# Reading the interface of a minibinder, mutation by mutation

The target is a condensation domain-containing protein from Methylotuvimicrobium buryatense: MAPSRNASIPLSYAQQRLWFLDQLEPDNPFYNIPVALRLTGRLDLAALTQSFAAIVNRHEILRTVFETGSDGVAVQTVRPNLAVEMEHIDLTGLEPGQDAAWQALCRQEAAKPFDLRNGPLIRARLLRLRDSAEQQDAVLLLTMHHIVR

The starting design is a minibinder of 92 residues: LYYDLKDKDGALNEAYFYYELFKKYNGKIDDPKLRKQLKKLAYEAIEIMLKVLKDPKKAEEFLEEFMNADPDYRDPYFEYLRKKIEEELKNQ

The two are predicted to dock like this:
């Protein structure tokens, strides 16, 4: 799907700072904003997935990419068709008390750098820990880059 | 943008952040596009000092640091800013 007709626009001062730092240190996770939410009980995973998609559709900044031209001027462009999907990770094989395994995944997700040139600027991962008919136990990881705030 | 709000504390923070960024990375960037971007940020810091903070002496300090640093920062806009700073210093 090709990008649409969206025009490139200038960055705010706050965006210029974060974009410059990203170009200097592209693997630095300091500007990631990670959130981990423990979800227990009877979960409607389809509704959760649909809610995430609605948030991404509503907020164009989450689908915005950044570039610096040969003249040193930075611009941003919304990608209206950039897909952002919630990743599902099945950890239901873990024994109770094996928290270290999914906690390591949380740290890896929080530290994973964003590609501000290609986007997107948000990620969602659902770690499924328990999935019986009446009781579910999951961790929802949401990470976004500070440049969207 | 930021100096449209005329918030002196916020403007000061932004200008000094760009100045400190320049001091930390000046001469350490090999990518020509990124060096040009750093120059643009430095020019914005000088314009904040002149137009929002009304502090041409501080703007002169920023500009002197750039002049000592890298020949890539010698261009016509740099000379324009130097003349604007001299003019503001005479008017004070």
């Amino acid at each position: 799907m090709a990008p649409s007709r969206n025009a490139s626009i200038p960055l705010s001062y706050a965006q210029q700072r974060l974009w410059f730092l990203d170009q200097l240190e592209p693997d630095n996770p300091f500007y990631n904003i990670p959130v981990a939410l423990r979800l227990t009980g009877r979960l409607d995973l389809a509704a959760l997935t649909q809610s995430f998609a609605a948030i991404v559709n509503r907020h164009e900044i989450l689908r915005t990419v950044f570039e610096t031209g040969s003249d040193g001027v930075a611009v941003q462009t919304v990608r209206p068709n950039l897909a952002v999907e919630m990743e599902h990770i099945d950890l239901t094989g873990l024994e109770p008390g094996q928290d270290a395994a999914w906690q390591a995944l949380c740290r890896q997700e929080a530290a994973k750098p964003f590609d501000l040139r290609n986007g997107p600027l948000i990620r969602a991962r659902l770690l499924r820990l328990r999935d019986s008919a009446e009781q579910q136990d999951a961790v929802l990881l949401l990470t976004m880059h500070h440049i969207v705030r | 943008l930021y100096y449209d709000l005329k918030d002196k504390d916020g403007a000061l923070n932004e200008a000094y952040f760009y100045y400190e960024l320049f001091k930390k990375y000046n001469g350490k960037i090999d990518d020509p596009k990124l060096r040009k971007q750093l120059k643009k940020l430095a020019y914005e810091a000088i314009e904040i000092m002149l137009k929002v903070l009304k502090d041409p002496k501080k703007a002169e300090e920023f500009l002197e640091e750039f002049m000592n640093a890298d020949p890539d920062y010698r261009d016509p806009y740099f000379e324009y800013l130097r003349k604007k700073i001299e003019e503001e210093l005479k008017n004070q």

The site centres on a target helix bearing Y13, Q16, R17, F20, L21, Q23 and L24, with a second patch running from T68 to V73. The binder's first helix lies against target Y13, R17, F20, L21 and L24, while its second spans both patches.

Every structure here is a model, and every effect on binding is an estimate that awaits experiment. Each design is made from the best one so far, called the parent.

## 1. F17E and L38V

Judged against the parent, F17E with L38V confers diminished predicted binding. Binder F17, in the first helix, lies against target R17 and L21, and binder L38, in the second, touches target F20. Both mutations remove nonpolar surface, which may explain why the model finds no reliable pose.

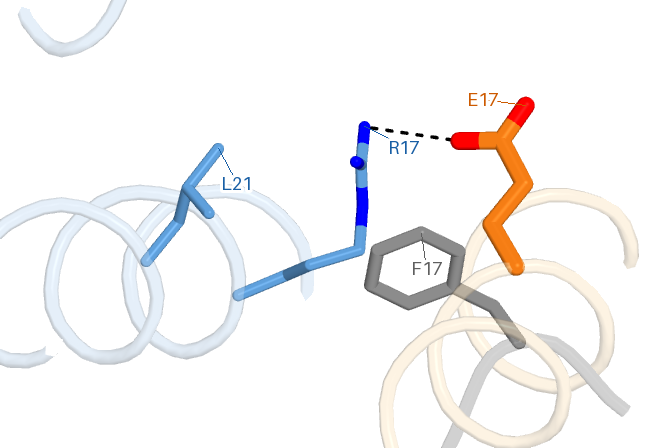
Binder F17E beside target R17 and L21, with the old side chain gray, the new one orange and target residues blue. Throughout, dashed lines are the polar contacts of just the one model drawn; some don't hold up in repeat predictions, and the text doesn't count them.

## 2. E14V and K36Q

Under E14V and K36Q, the interface is expected to weaken. Binder E14 rests on target Y13, while binder K36 hydrogen-bonds to the backbone of target S70 and touches D71. The variant cannot be placed with confidence. Both replacements are shorter and uncharged, and either could be responsible.

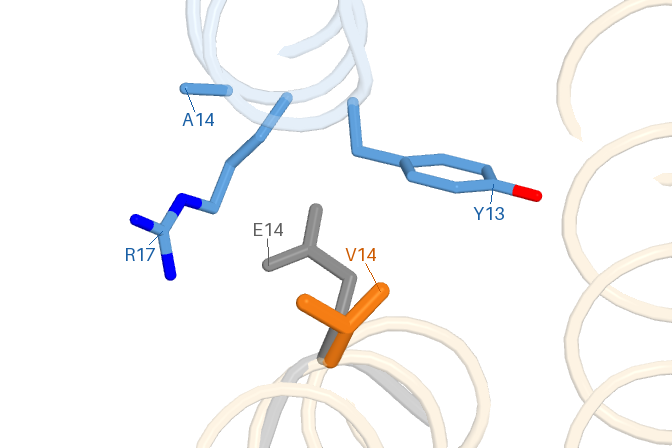
Binder E14V near target Y13, A14 and R17, overlaid on the parent's pose.

## 3. E14D and Q37N

In the E14D and Q37N variant, the predicted interaction is weakened. Binder Q37 hydrogen-bonds to target Q23 and T68 and leans on F20. Each mutation keeps its functional group but loses a methylene, so reach may matter, though the new pose is too uncertain to tell.

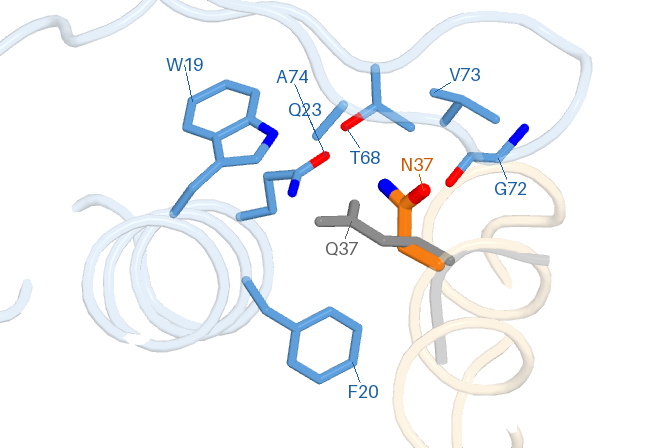
Binder Q37N near target F20, Q23 and T68, overlaid on the parent's pose.

## 4. Q37L and E44N

Relative to the parent, Q37L with E44N lowers predicted binding, and no dependable pose emerges. Leucine's side chain cannot make the hydrogen bonds of binder Q37, a plausible cost. Binder E44, further along the second helix, touches target Y13, and its mutation could also contribute.

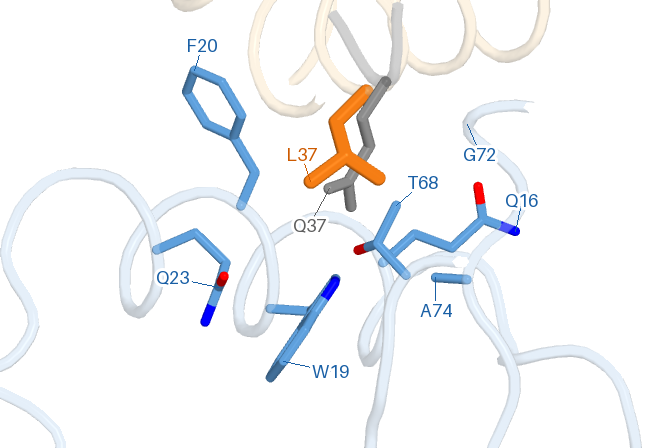
Binder Q37L among target F20, Q23 and T68.

## 5. Y3I and E14F

With Y3I and E14F, the modelled interface becomes weaker. Binder Y3, in the N-terminal loop, and binder E14 both touch target Y13, and the variant's placement is unresolved. All three replacements of E14 have now fared poorly, but each came with a second mutation.

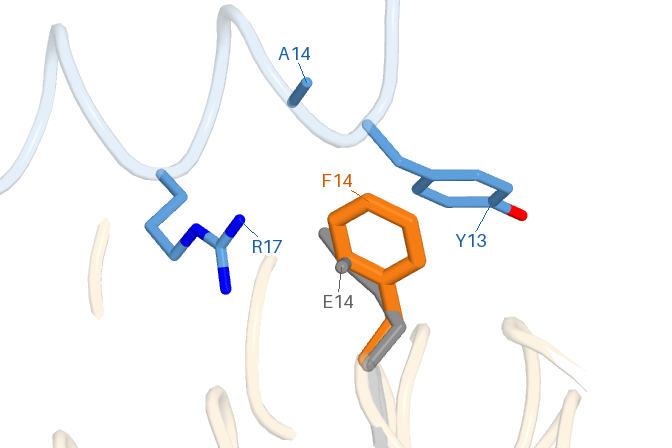
Binder E14F near target Y13, A14 and R17, overlaid on the parent's pose.

## 6. I29L and E44N

In the I29L and E44N variant, the predicted interaction is strengthened. Binder position 29, in the loop between the helices, moves from target L24 to F20, an aromatic surface that suits leucine. Binder N44 keeps the contact with target Y13, and its amide gains a hydrogen bond to target Q16.

Elsewhere, binder Y3 leaves target Y13, and binder K33 loses both its salt bridge to target E67 and its proximity to the like-charged target R117. Neither mutation can be credited alone, but E44N's presence here casts suspicion on Q37L in design 4. This design becomes the parent.

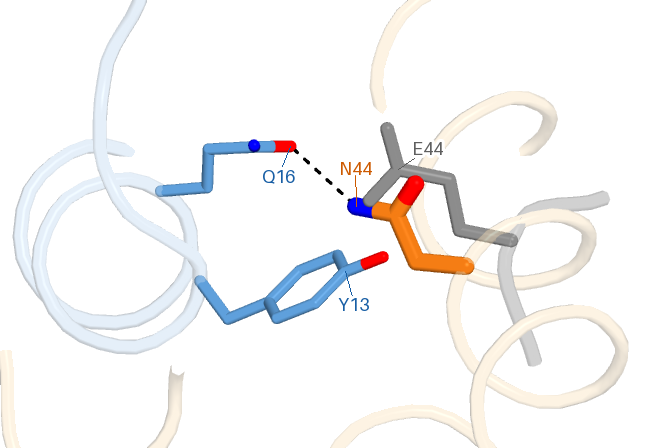
Binder E44N beside target Y13 and Q16.

## 7. D4E and F17R

Judged against the new parent, D4E with F17R confers greatly diminished predicted binding. Binder D4 only grazes target S12 and Y13, whereas binder F17 lies on target R17. An arginine there could bring two positive charges together, although no trustworthy pose confirms this.

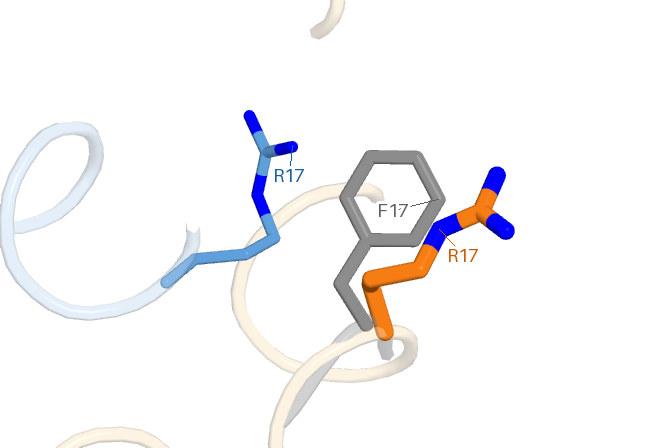
Binder F17R beside target R17, overlaid on the parent's pose.

## 8. L34Y and L41E

Under L34Y and L41E, the interface is expected to become much weaker. These second-helix leucines both cover target F20, with binder L34 also touching target Q23 and binder L41 touching target Q16. The model cannot settle on a pose, perhaps because tyrosine crowds the patch or a carboxylate is costly to bury.

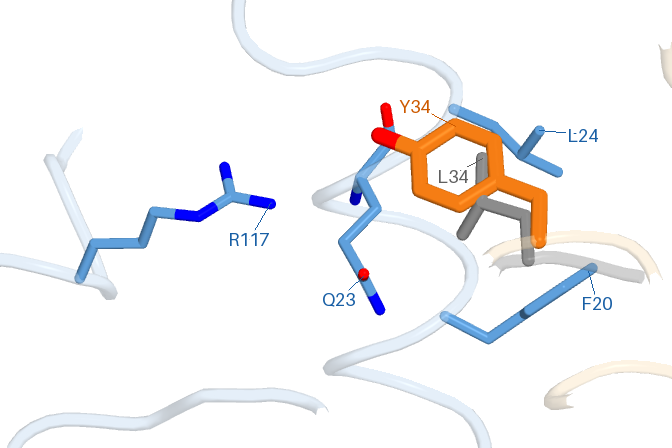
Binder L34Y near target F20, Q23 and L24, overlaid on the parent's pose.

## 9. K36L and L38V

In the K36L and L38V variant, the predicted interaction is sharply weakened, and the pose is uncertain. Leucine lacks the amine with which binder K36 can bond to the backbone of target S70, and valine may fall short of target F20. L38V has now appeared in two poorer designs, never alone.

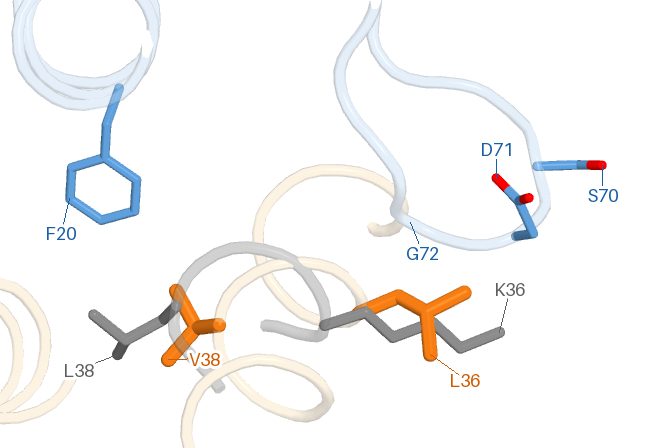
Binder K36L and L38V with target F20, S70, D71 and G72.

## 10. L1I and K33Y

Compared with the parent, L1I with K33Y greatly reduces predicted binding. Binder L1 has no persistent contact, while binder K33 lies against target T68 and S70. A bulky ring may fit that polar patch poorly, but this is a guess without a reliable pose.

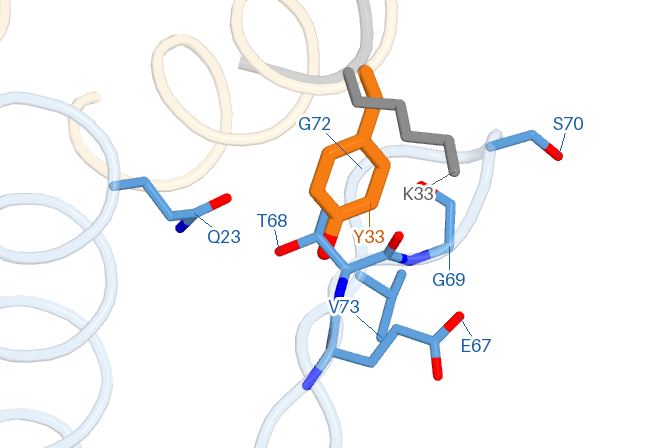
Binder K33Y near target T68, G69 and S70, overlaid on the parent's pose.

## 11. Y18F and L29V

With Y18F and L29V, the modelled interface weakens. Binder Y18, in the first helix, hydrogen-bonds to the backbone of target Y13 and touches Y13 and R17. Phenylalanine lacks the hydroxyl and, in a shifted pose, meets target F20 instead, while the shorter binder V29 loses hold of F20.

Binder N44 also loses its bond to target Q16. New hydrogen bonds from binder Y25 to target E25 and from binder K36 to the target D71 backbone apparently fail to compensate.

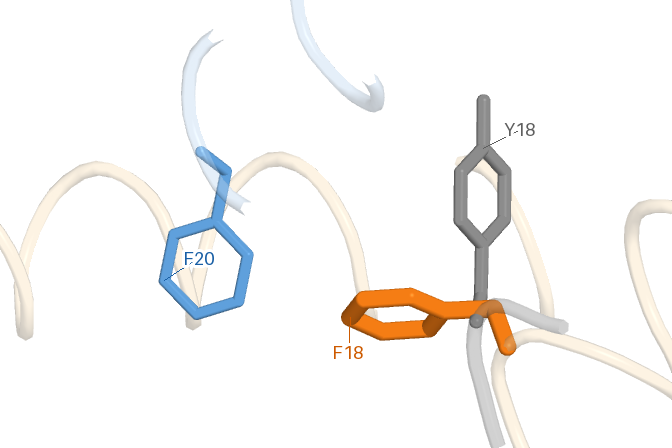
Binder Y18F beside target F20, with the parent overlaid on the new pose.

## 12. K40A and E47D

In the K40A and E47D variant, the predicted interaction is weakened, with no well-defined pose. Both sites are in the second helix, where binder K40 has no lasting contact and binder E47 just brushes target Y13. Such sparse contacts do not explain the result.

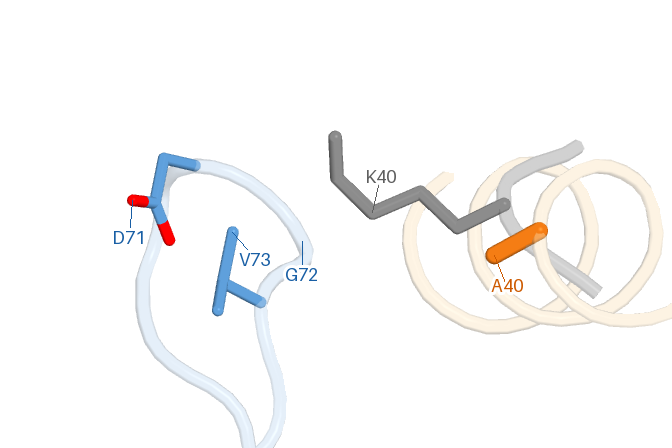
Binder K40A near target D71, G72 and V73.

## 13. D4E and K40R

Judged against the parent, D4E with K40R confers essentially no change in predicted binding. Binder R40 reaches target G72 and V73, while binder E4 makes no stable contact. The parent stays. That D4E is tolerated here points to F17R as the likelier problem in design 7.

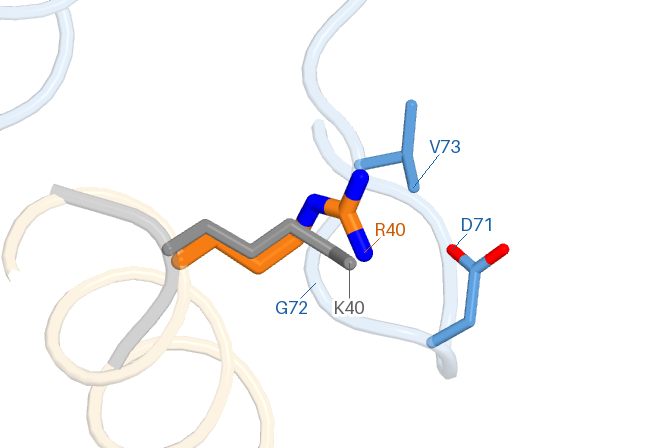
Binder K40R near target D71, G72 and V73.

## 14. L1S and E47I

Under L1S and E47I, the interface is expected to become far weaker, and the binder's position is unclear. Binder L1 has no regular partner and binder E47 scarcely meets target Y13, so the contacts leave this large drop unexplained.

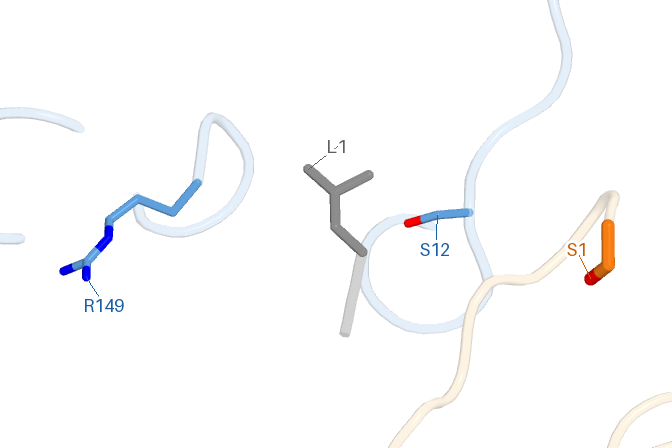
Binder L1S near target S12 and R149, overlaid on the parent's pose.

## 15. Y3R and L21F

In the Y3R and L21F variant, the predicted interaction is weakened. Binder Y3 no longer holds a contact, but binder L21 sits against target F20 and L21. A rigid ring may fit there less well than leucine, though the model offers no firm pose to check.

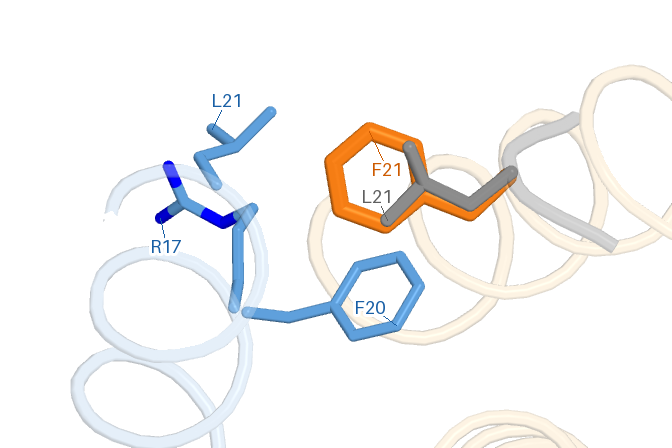
Binder L21F among target R17, F20 and L21.

## 16. D4E and Y18Q

Relative to the parent, D4E with Y18Q confers greatly improved predicted binding. Binder E4 now touches target A14 and hydrogen-bonds to its backbone. Binder Q18 gives up tyrosine's packing against target Y13 and R17 but keeps the bond to the Y13 backbone.

Binder K36 gains a hydrogen bond to the target D71 backbone and binder E47 gains one to target Y13, while binder Q37 leaves target F20. Since D4E brought no gain alongside K40R, the smaller Q18 may help E4 reach its partner. Both mutations pass into the new parent.

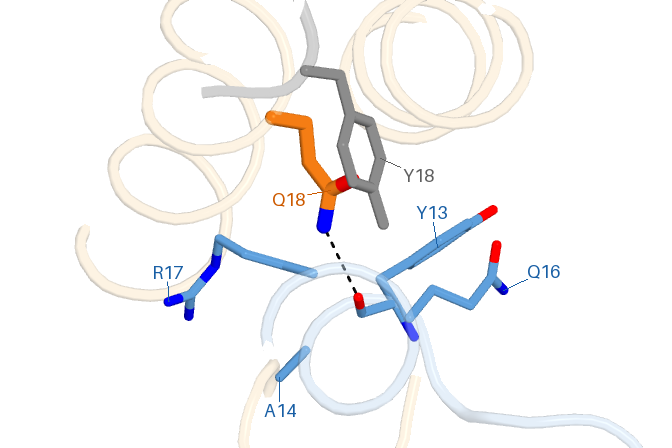
Binder Y18Q among target Y13, A14, Q16 and R17.

## 17. E4L and F17Y

With E4L and F17Y, the modelled interface becomes weaker. The binder adopts a different pose, in which L4 makes a backbone-to-backbone hydrogen bond with target A36. Binder Y17 bonds to target N28 and touches F30 and Y31. Losing the carboxylate near target A14 or adding a hydroxyl near target R17 may disfavor the earlier arrangement.

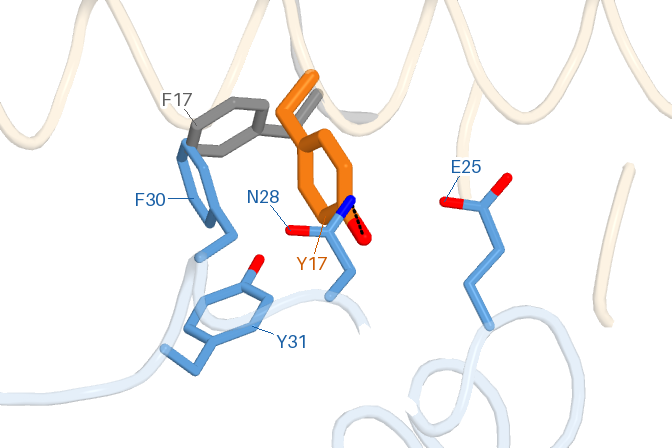
Binder F17Y near target N28, F30 and Y31, with the parent overlaid on the new pose.

## 18. Y3M and Q18M

In the Y3M and Q18M variant, the predicted interaction is weakened. Binder position 3 stays out of steady contact. Binder M18 packs against target Y13 and R17, and binder L41 also gains R17, but the bond to the target Y13 backbone disappears. As with Y18F, this suggests that nonpolar contact cannot replace that hydrogen bond.

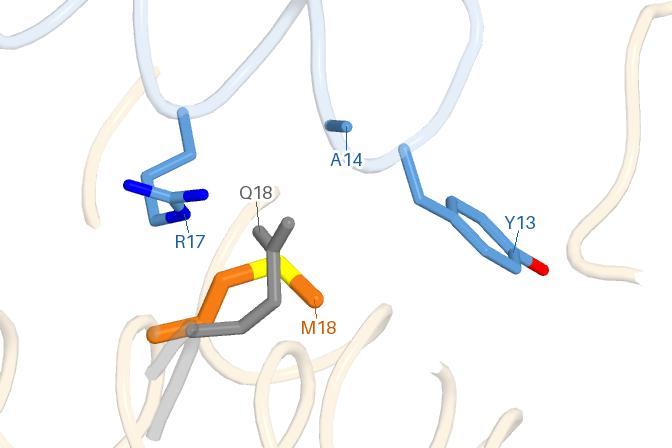
Binder Q18M beside target Y13, A14 and R17.

## What this target wants from a binder

Design 16 is the best overall, carrying D4E, Y18Q, I29L and E44N: LYYELKDKDGALNEAYFQYELFKKYNGKLDDPKLRKQLKKLAYNAIEIMLKVLKDPKKAEEFLEEFMNADPDYRDPYFEYLRKKIEEELKNQ

Its interface is modelled with confidence, and its predicted binding is far better than that of the starting design.

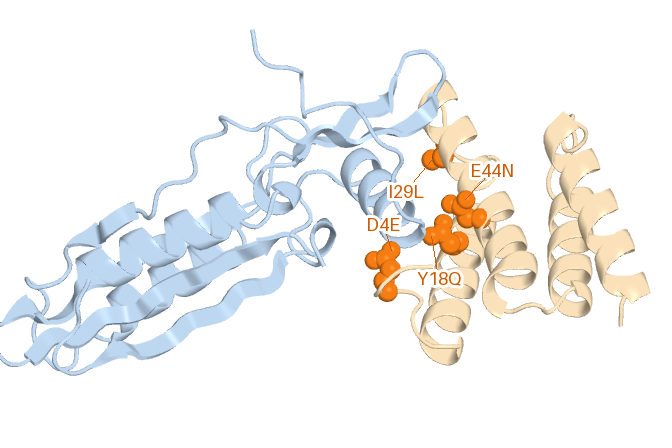
The final complex, with the target pale blue, the binder pale orange and side chains that differ from the start as orange spheres.

Mutations always came in pairs, so preferences at single positions are inferences. The predictions favor a hydrophobic cover for target F20, supplied by binder Y25, L29, L34, L38 and L41, with binder F17 and L21 against target R17.

Around that core, they favor polar side chains of the right reach. Binder E4 and Q18 bond to the backbones of target A14 and Y13, and binder E14 forms a salt bridge with target R17. Binder N44 bonds to target Q16, and binder E47 to target Y13, which binder I48 also touches. At the other patch, binder Q37 bridges target Q23 and T68, and binder K36 holds the target D71 backbone.

The predictions argue against placing charge at binder positions 17 and 41, shrinking or enlarging the leucines around target F20, shortening E14 or Q37, and trading the hydrogen-bonding groups at binder positions 4, 18, 36 and 37 for nonpolar ones.